# Designing a minibinder for an Enterococcus melibiose operon regulator

The target is the melibiose operon regulatory protein from Enterococcus, possibly a single domain of it. The binder is a 63-residue miniprotein.

Target sequence: MRHWHKEIEITYVAKGKVDSYFIEGKNYTVNEGEAVFVNPFEIHGIRNIKETSYPDSVLTIIFPTPWIEKYFPDIAKFRINQSKISQESVTKKQYAMFISELDSLFELVKKPVDRINNVMITASLLKLLGMYVKEFAIEQAENSSHLLDEKIYKILDYIHKNSDQRLKISMIADEFYLSEGYLSRYFNSKVGVSIISYLELIRSYQAIQLIRETDRTIEEIALETGFASTKSLNKTLKKYYNQTAKFFR

Starting binder: MSYIEEILSKLPPDQKKKVEEGHEKGVLVVVKIILGGKIYYYPLVKDKKGEIAHSYLVILPLQ

Modelled complex:
């Protein structure tokens, strides 16, 4: 399922395979022993069409930015440009060290929660964070405060809460006391996609949930989630999922 | 549903409040495992020193 959050995310496939991991309009196959990084506010999710394609063992870590900033005050200047880590995407040494630490964390979190295990888990998380910054993240040239609790988070929250309404860029601009031009550039610089594309992603996610969870007609779901018609919903679902609404029923 | 909503849906009120506060303050670390057809969430609320103040286990079926 596709979603977004303000935190840094790491997902590791320990056993099995993810056929399609979506990150910001790109789909990645994540094989066993591979990991993906998600930058703050990037829309992401697993798109497994068949039950047999679900991975057997997956680890996901979600790091809050304020906690990271205690150790790395400049973290907001850093982003991952290559989302997937594999033996082909990084050096053999970088790959082995990072994957080995992910495997160690996987084993630690399977144990009962106690004080000693919590210390070991925290140490592993800090080591992974250090590797993230040192080996994989790249310092951005411009102000890239994507990891901070900024106005962009409030704008994203507003868009999410109002996605089922007729939501024009002018309405968002008025709500946040911005010009439309500034809002469009600001949003794209912080999120990496246009407001229009972001809204389509949210609406399609909400529609898929309703298609799976209810007996409502596709026409009713399209209108309830902010699409103009069944045709518009299906166009968007084809764009982002390569499927029509019927597939999710 | 966001990861935070899934976690909160399964916690008793006192634990839910602590996780909500940790998330709002930016001191909630979450480790998630998919294993054996289930989802295991480990919300880890950090204190001011960066140590774990509260840790929980939330189990959900994989969907």
């Amino acid at each position: 399922m596709r979603h977004w959050h303000k935190e840094i995310e790491i997902t590791y496939v320990a056993k099995g395979k993810v056929d399609s991991y979506f990150i910001e309009g790109k789909n990645y196959t994540v094989n066993e022993g591979e990991a993906v990084f998600v930058n703050p506010f990037e829309i992401h999710g697993i798109r497994n069409i068949k039950e047999t394609s679900y991975p057997d063992s997956v680890l996901t870590i979600i790091f809050p930015t304020p906690w990271i900033e205690k150790y790395f005050p400049d973290i907001a200047k850093f982003r991952i440009n290559q989302s997937k880590i594999s033996q082909e995407s990084v050096t053999k040494k970088q790959y082995a060290m990072f994957i080995s630490e992910l495997d160690s964390l996987f084993e630690l979190v399977k144990k009962p929660v106690d004080r000693i295990n919590n210390v070991m888990i925290t140490a592993s998380l800090l080591k992974l964070l250090g590797m993230y910054v040192k080996e994989f993240a790249i310092e951005q040239a411009e102000n890239s405060s994507h990891l901070l609790d900024e106005k962009i988070y409030k704008i994203l929250d507003y868009i999410h809460k109002n996605s089922d309404q007729r939501l024009k860029i002018s309405m968002i601009a008025d709500e946040f006391y911005l010009s439309e031009g500034y809002l469009s550039r600001y949003f794209n610089s912080k999120v990496g996609v246009s407001i229009i594309s972001y809204l389509e992603l949210i609406r399609s996610y909400q529609a898929i949930q309703l298609i799976r969870e209810t007996d409502r007609t596709i026409e009713e779901i399209a209108l309830e989630t902010g699409f103009a018609s069944t045709k518009s919903l299906n166009k968007t679902l084809k764009k982002y999922y390569n499927q029509t609404a019927k597939f999710f029923r | 549903m966001s990861y935070i909503e899934e976690i909160l849906s399964k916690l008793p009120p006192d634990q839910k409040k602590k996780v909500e506060e940790g998330h709002e303050k930016g001191v909630l670390v979450v480790v998630k495992i998919i294993l054996g057809g289930k989802i295991y969430y480990y919300p880890l609320v950090k204190d001011k020193k960066g140590e774990i103040a509260h840790s929980y286990l939330v189990i959900l079926p994989l969907q």

The site combines a target strand, D56 to F63, with helices bearing W67, F106, V109, I121 and L125. The binder's first strand pairs with the target strand through backbone hydrogen bonds. All structures and outcomes here are computed, not measured, and real binding may differ.

Each trial alters the parent, meaning the best design so far. Substitutions always refer to binder residues.

## Trial 1

How does predicted affinity change with V30->Y?

It falls. In the parent's first strand, V30 makes a backbone hydrogen bond with target I62 and rests against that residue. With tyrosine, the binder cannot be placed reliably. A rigid aromatic ring may fit poorly beside the paired strands.

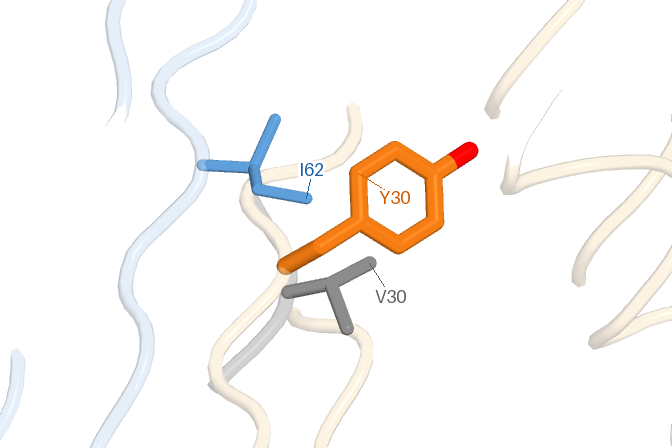
V30->Y beside target I62, with the old side chain in gray, the new one in orange and the target in blue. In every panel, a dashed line is a polar contact in that particular model; the text follows the consensus of the predictions, so the two can differ.

## Trial 2

Is the K32->W variant predicted to bind more tightly or more loosely than the parent?

More loosely. Binder K32 lies against target T60, and their backbones share a hydrogen bond. The variant has no dependable modelled position, so crowding by the large indole ring is only a possible explanation.

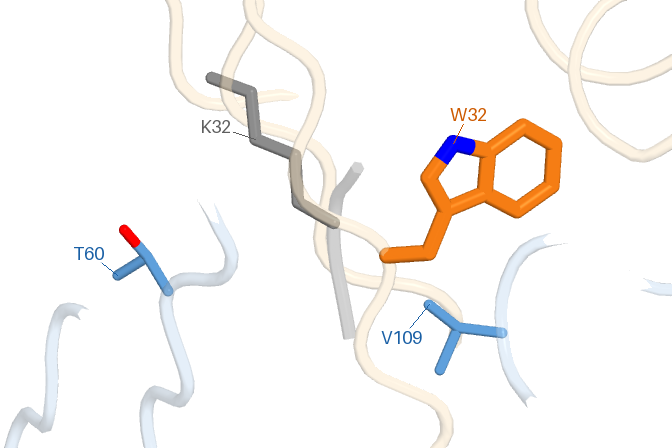
K32->W with target T60 and V109.

## Trial 3

Is the K25->G variant expected to be a stronger or weaker binder?

Weaker. K25, in the binder's second helix, only grazes target P66, yet the variant's placement is uncertain. That small contact explains little; glycine's flexibility may instead unsettle the helix.

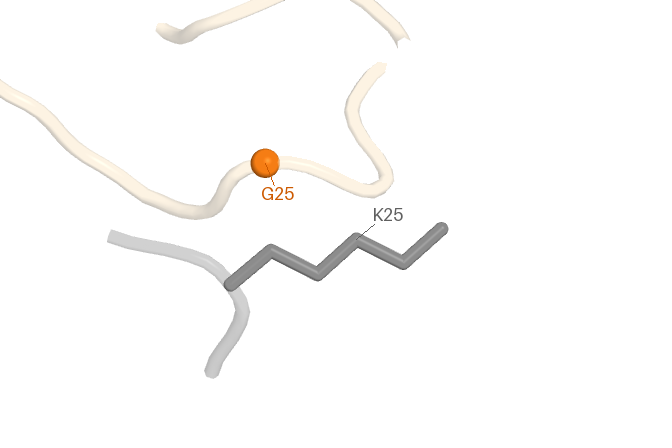
K25->G laid onto the parent's pose, with no target residue close enough to draw.

## Trial 4

What happens to predicted affinity with V31->A and L35->V?

It drops. In the binder's first strand, V31 sits against target V109, while L35 lightly brushes target D56, S57, F106 and K110. No trustworthy complex emerges for the variant. Shortening both side chains may remove useful hydrophobic surface, but their effects cannot be separated.

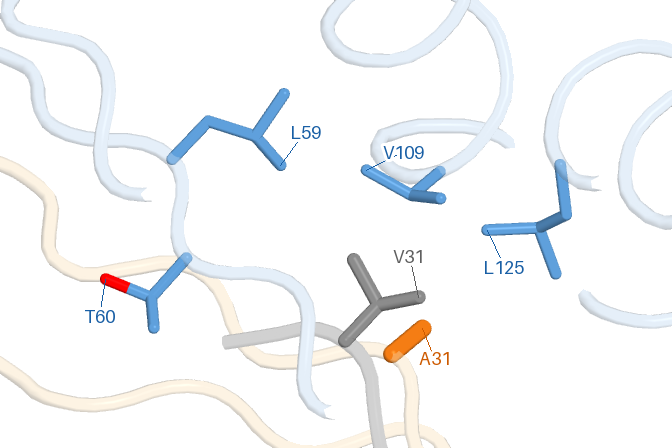
V31->A laid onto the parent's pose, with target L59, T60, V109 and L125.

## Trial 5

Do K25->R and L44->Y make modelled binding tighter or looser?

Far tighter, and this variant becomes the parent. In the binder's second strand, L44 hardly reaches target I121 and L125, whereas Y44 settles against target V109 and I121. Binder R25, like the lysine before it, only skims target P66. Elsewhere, binder I52 gains contact with target I121, and binder Y42 loses its hydrogen bond to the backbone of target V109.

The contacts suggest that the ring fills this hydrophobic patch better, although neither substitution is tested alone.

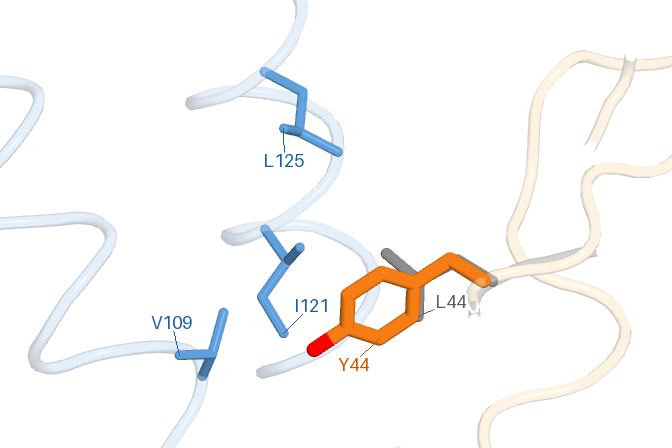
L44->Y with target V109, I121 and L125.

## Trial 6

With M1->S and Y3->Q, is predicted binding stronger or weaker than the parent's?

Much weaker. Y3, in the binder's first helix, contacts target H5 and I62 and hydrogen-bonds to target E7. Binder M1 scarcely meets the target's own M1. The variant cannot be positioned with confidence. Glutamine can hydrogen-bond but lacks tyrosine's broad ring, a plausible cause of the loss, though M1->S may contribute.

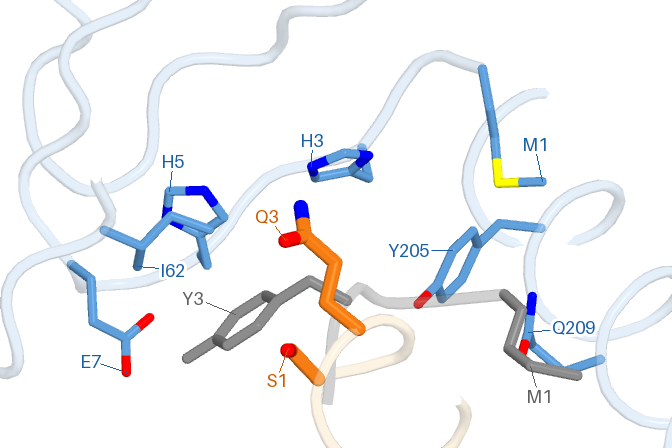
Y3->Q and M1->S with target residues including M1, H5, E7 and I62.

## Trial 7

How does predicted affinity respond to L35->E?

It rises, and E35 is carried forward. Where leucine makes only glancing contacts, glutamate lies against target S57, hydrogen-bonds to it and forms a salt bridge with target K110. A long polar side chain seems to suit this polar edge of the site. The gain comes even though binder I33 loses packing against target V109, and binder I34 against target V58.

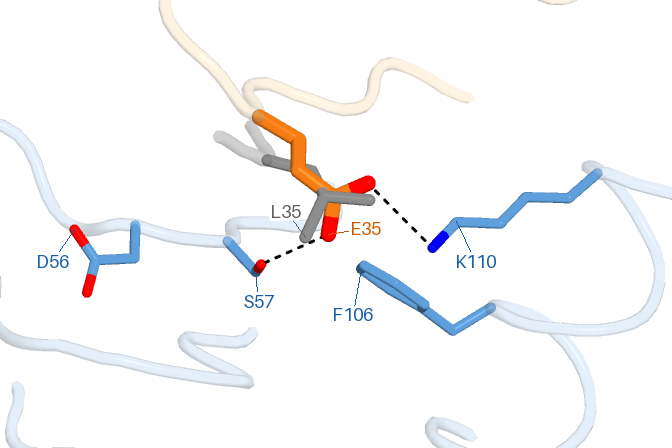
L35->E with target D56, S57, F106 and K110.

## Trial 8

Relative to the parent, is the variant with K46->F and K48->D a tighter or looser predicted binder?

Tighter, and both substitutions are kept. K46, in the binder's second strand, leans on target W67 and hydrogen-bonds to target T122. F46 gives up that bond but nestles against target W67, T122 and L125. In the adjoining binder loop, K48 has a backbone hydrogen bond to target K70, while D48 makes only faint contact.

An aromatic ring plausibly suits this largely nonpolar patch, and aspartate may be more comfortable near the target lysine. Either could supply the gain.

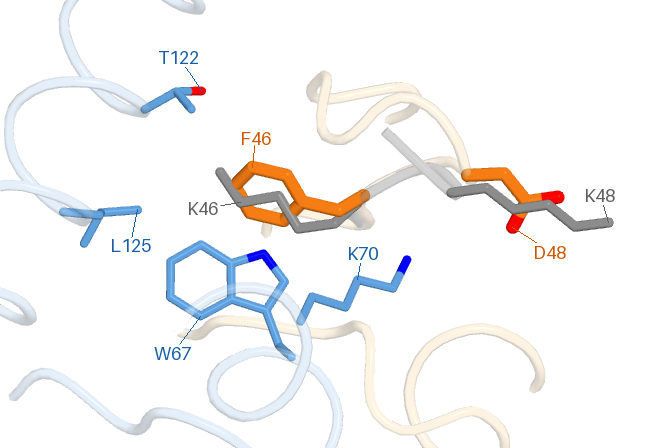
K46->F and K48->D with target W67, K70, T122 and L125.

## Trial 9

Do E35->K and F46->Y strengthen or weaken computed binding?

Neither; it is about on par with the parent, which stays. Binder K35 loses the contacts with target S57 and puts a positive charge near target K110. Binder Y46 stays against target W67 and T122 and adds a hydrogen bond to T122, but loses target L125. Binder Y3 and S55 gain contacts with target H5 and V113, respectively, while binder I52 loses target I121.

The gains may offset the losses, or the salt bridge may matter less than it appears to.

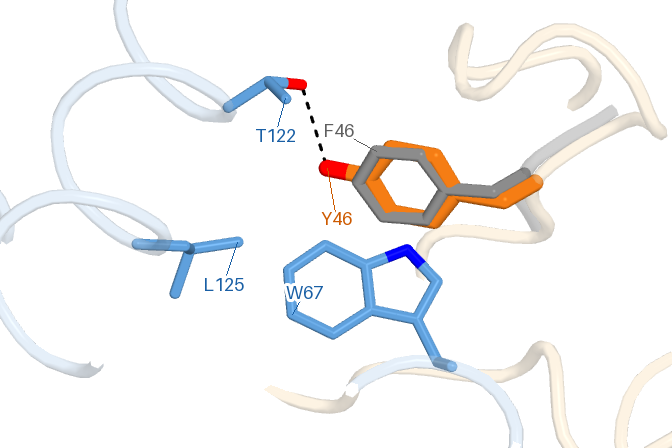
F46->Y with target W67, T122 and L125.

## Trial 10

What do R25->W and V29->A do to predicted affinity?

It falls sharply. V29, in the binder's first strand, fits against target W67 and L125; A29 meets target F63 and L125 instead. Binder W25 has no steady target contact. The binder shifts, losing the hydrogen bonds from its G26 to target W67 and from its Y3 to target E7, along with the contact between its Y44 and target V109. New packing by binder Y3 and I33 does not compensate.

Valine may help seat the binder beside target W67, but the substitution at 25 could share the blame.

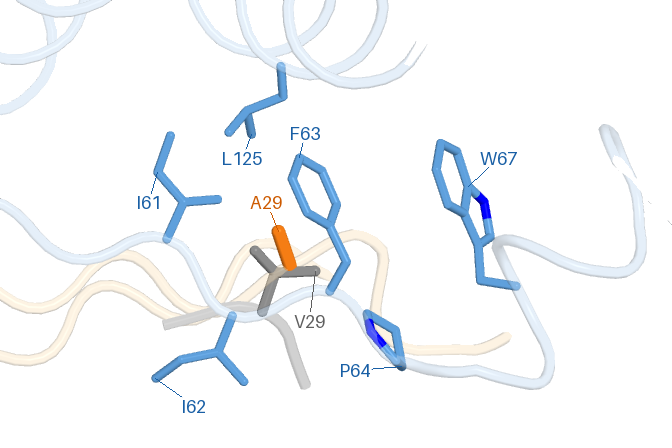
V29->A with target residues including F63, P64, W67 and L125.

## Trial 11

Is binding expected to be tighter or looser with E6->Q and V27->T?

Neither; it roughly matches the parent, so these are not kept. Binder position 6, in the first helix, has no lasting target contact with either side chain. Binder loop residue V27 brushes target P64 and W67, and T27 brushes only P64. Both are modest changes at apparently peripheral positions.

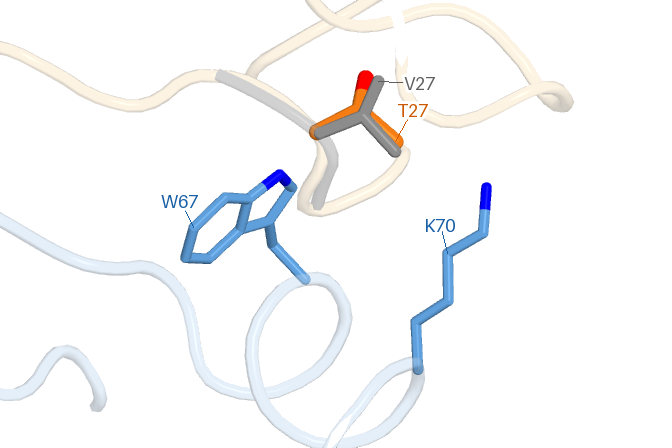
V27->T with target W67 and K70.

## Trial 12

Is the variant with G50->R and S55->L predicted to be stronger or weaker than the parent?

It is about level, and the parent stays. In a binder loop, R50 rests on target Y71, which glycine hardly reaches. In the third strand, binder S55 grazes target V113 and N118, and L55 only V113. Binder E35 gains contact with target F106, while binder F46 loses target L125. Contacts seem to be traded without net benefit.

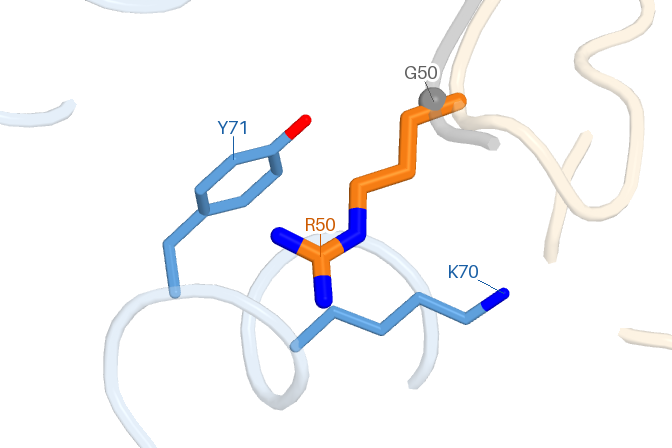
G50->R with target K70 and Y71.

## Trial 13

How does predicted affinity change with R25->S and I52->L?

It holds steady, leaving the parent in place. Binder S25 keeps the faint contact with target P66, suggesting that arginine is not essential there. Binder loop residue I52 lies against target N118 and I121, whereas L52 keeps only N118. Binder S55 may compensate by meeting target V113 and hydrogen-bonding to target N118.

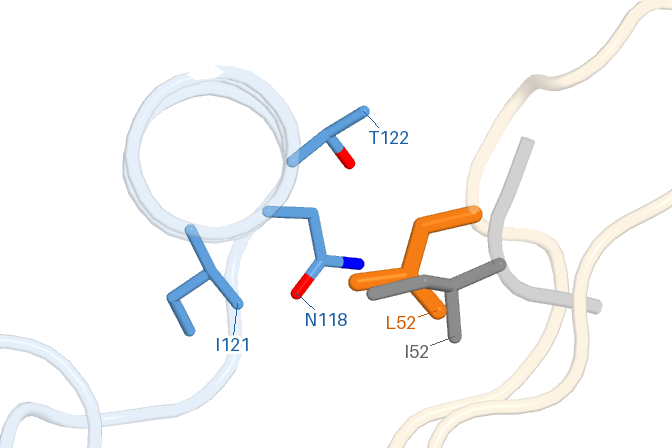
I52->L with target N118, I121 and T122.

## Trial 14

Do V27->W and V30->M tighten or loosen modelled binding?

Neither, and the parent is retained. Binder W27 reaches target K70. Binder M30 keeps the backbone hydrogen bond with target I62 and adds packing against it. However, binder V31 loses contact with target L59, and binder L62 with target Y54. Flexible methionine may fit where the tyrosine of trial 1 does not, although the surrounding sequence also differs.

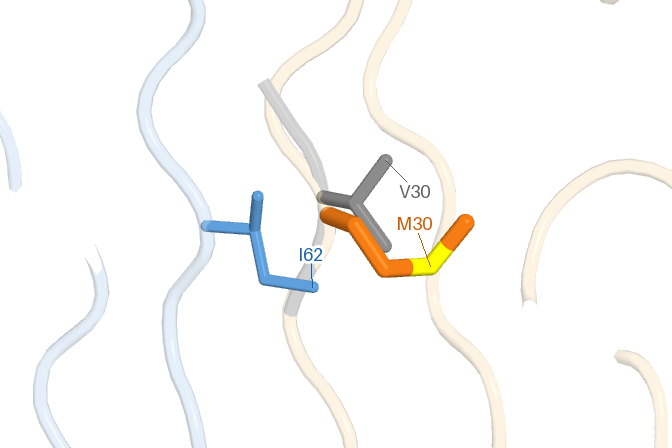
V30->M with target I62.

## Trial 15

Is the variant with K32->M and I33->D a stronger or weaker predicted binder?

Far weaker. In the parent, K32 pairs with the backbone of target T60, and I33 sits against target L59 and F106. The variant docks differently. Its M32 pairs with target V58 instead and lies against target P55 and V58, while its D33 hydrogen-bonds to target S57 and forms a salt bridge with target K110.

A charge at a hydrophobic position may push the strand out of register toward polar partners, though the two substitutions are not separated.

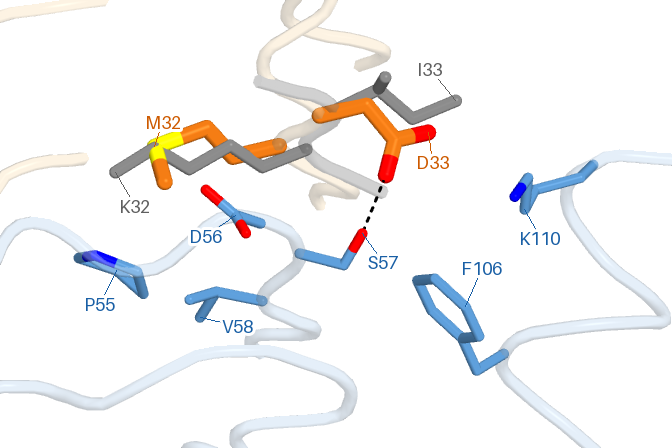
I33->D and K32->M, with the parent laid onto the new pose, beside target residues including P55, S57, V58, F106 and K110.

## What this target wants from a binder

The best design is the variant from trial 8, carrying K25->R, L35->E, L44->Y, K46->F and K48->D. It is predicted to bind far better than the start, with a confidently modelled interface.

Final binder: MSYIEEILSKLPPDQKKKVEEGHERGVLVVVKIIEGGKIYYYPYVFDDKGEIAHSYLVILPLQ

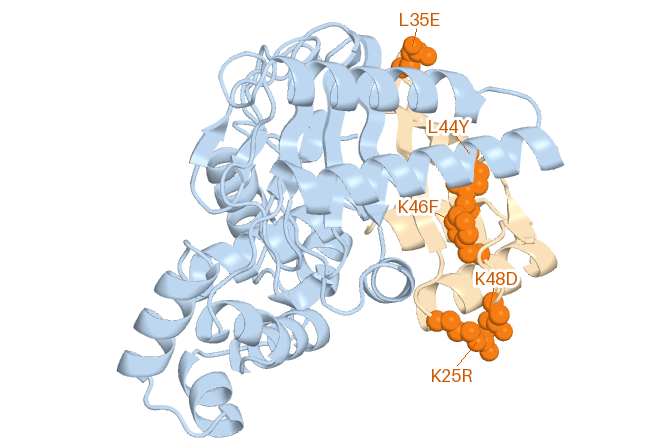
The whole final complex, with the target in pale blue, the binder in pale orange and side chains that differ from the start as orange spheres.

The predictions favor a binder strand held in register, with positions 30, 32 and 34 hydrogen-bonded to the backbones of target I62, T60 and V58. Along it, nonpolar binder V29, V31 and I33 cover target W67, L125, L59, V109 and F106.

They also favor aromatic rings at binder 44, against target V109 and I121, and at binder 46, against target W67 and T122, although both arrive in paired substitutions. At the edges, the preferred design has Y3 by target E7 and I62, and E35 by target S57 and K110, though that salt bridge may be dispensable.

The predictions disfavor tyrosine at binder 30, tryptophan at 32 and glycine at 25. Paired trials also caution against shrinking 29 or 31, removing the ring at 3, or placing a negative charge at 33. Binder positions 6, 27, 50, 52 and 55 accept the substitutions tried with little predicted change.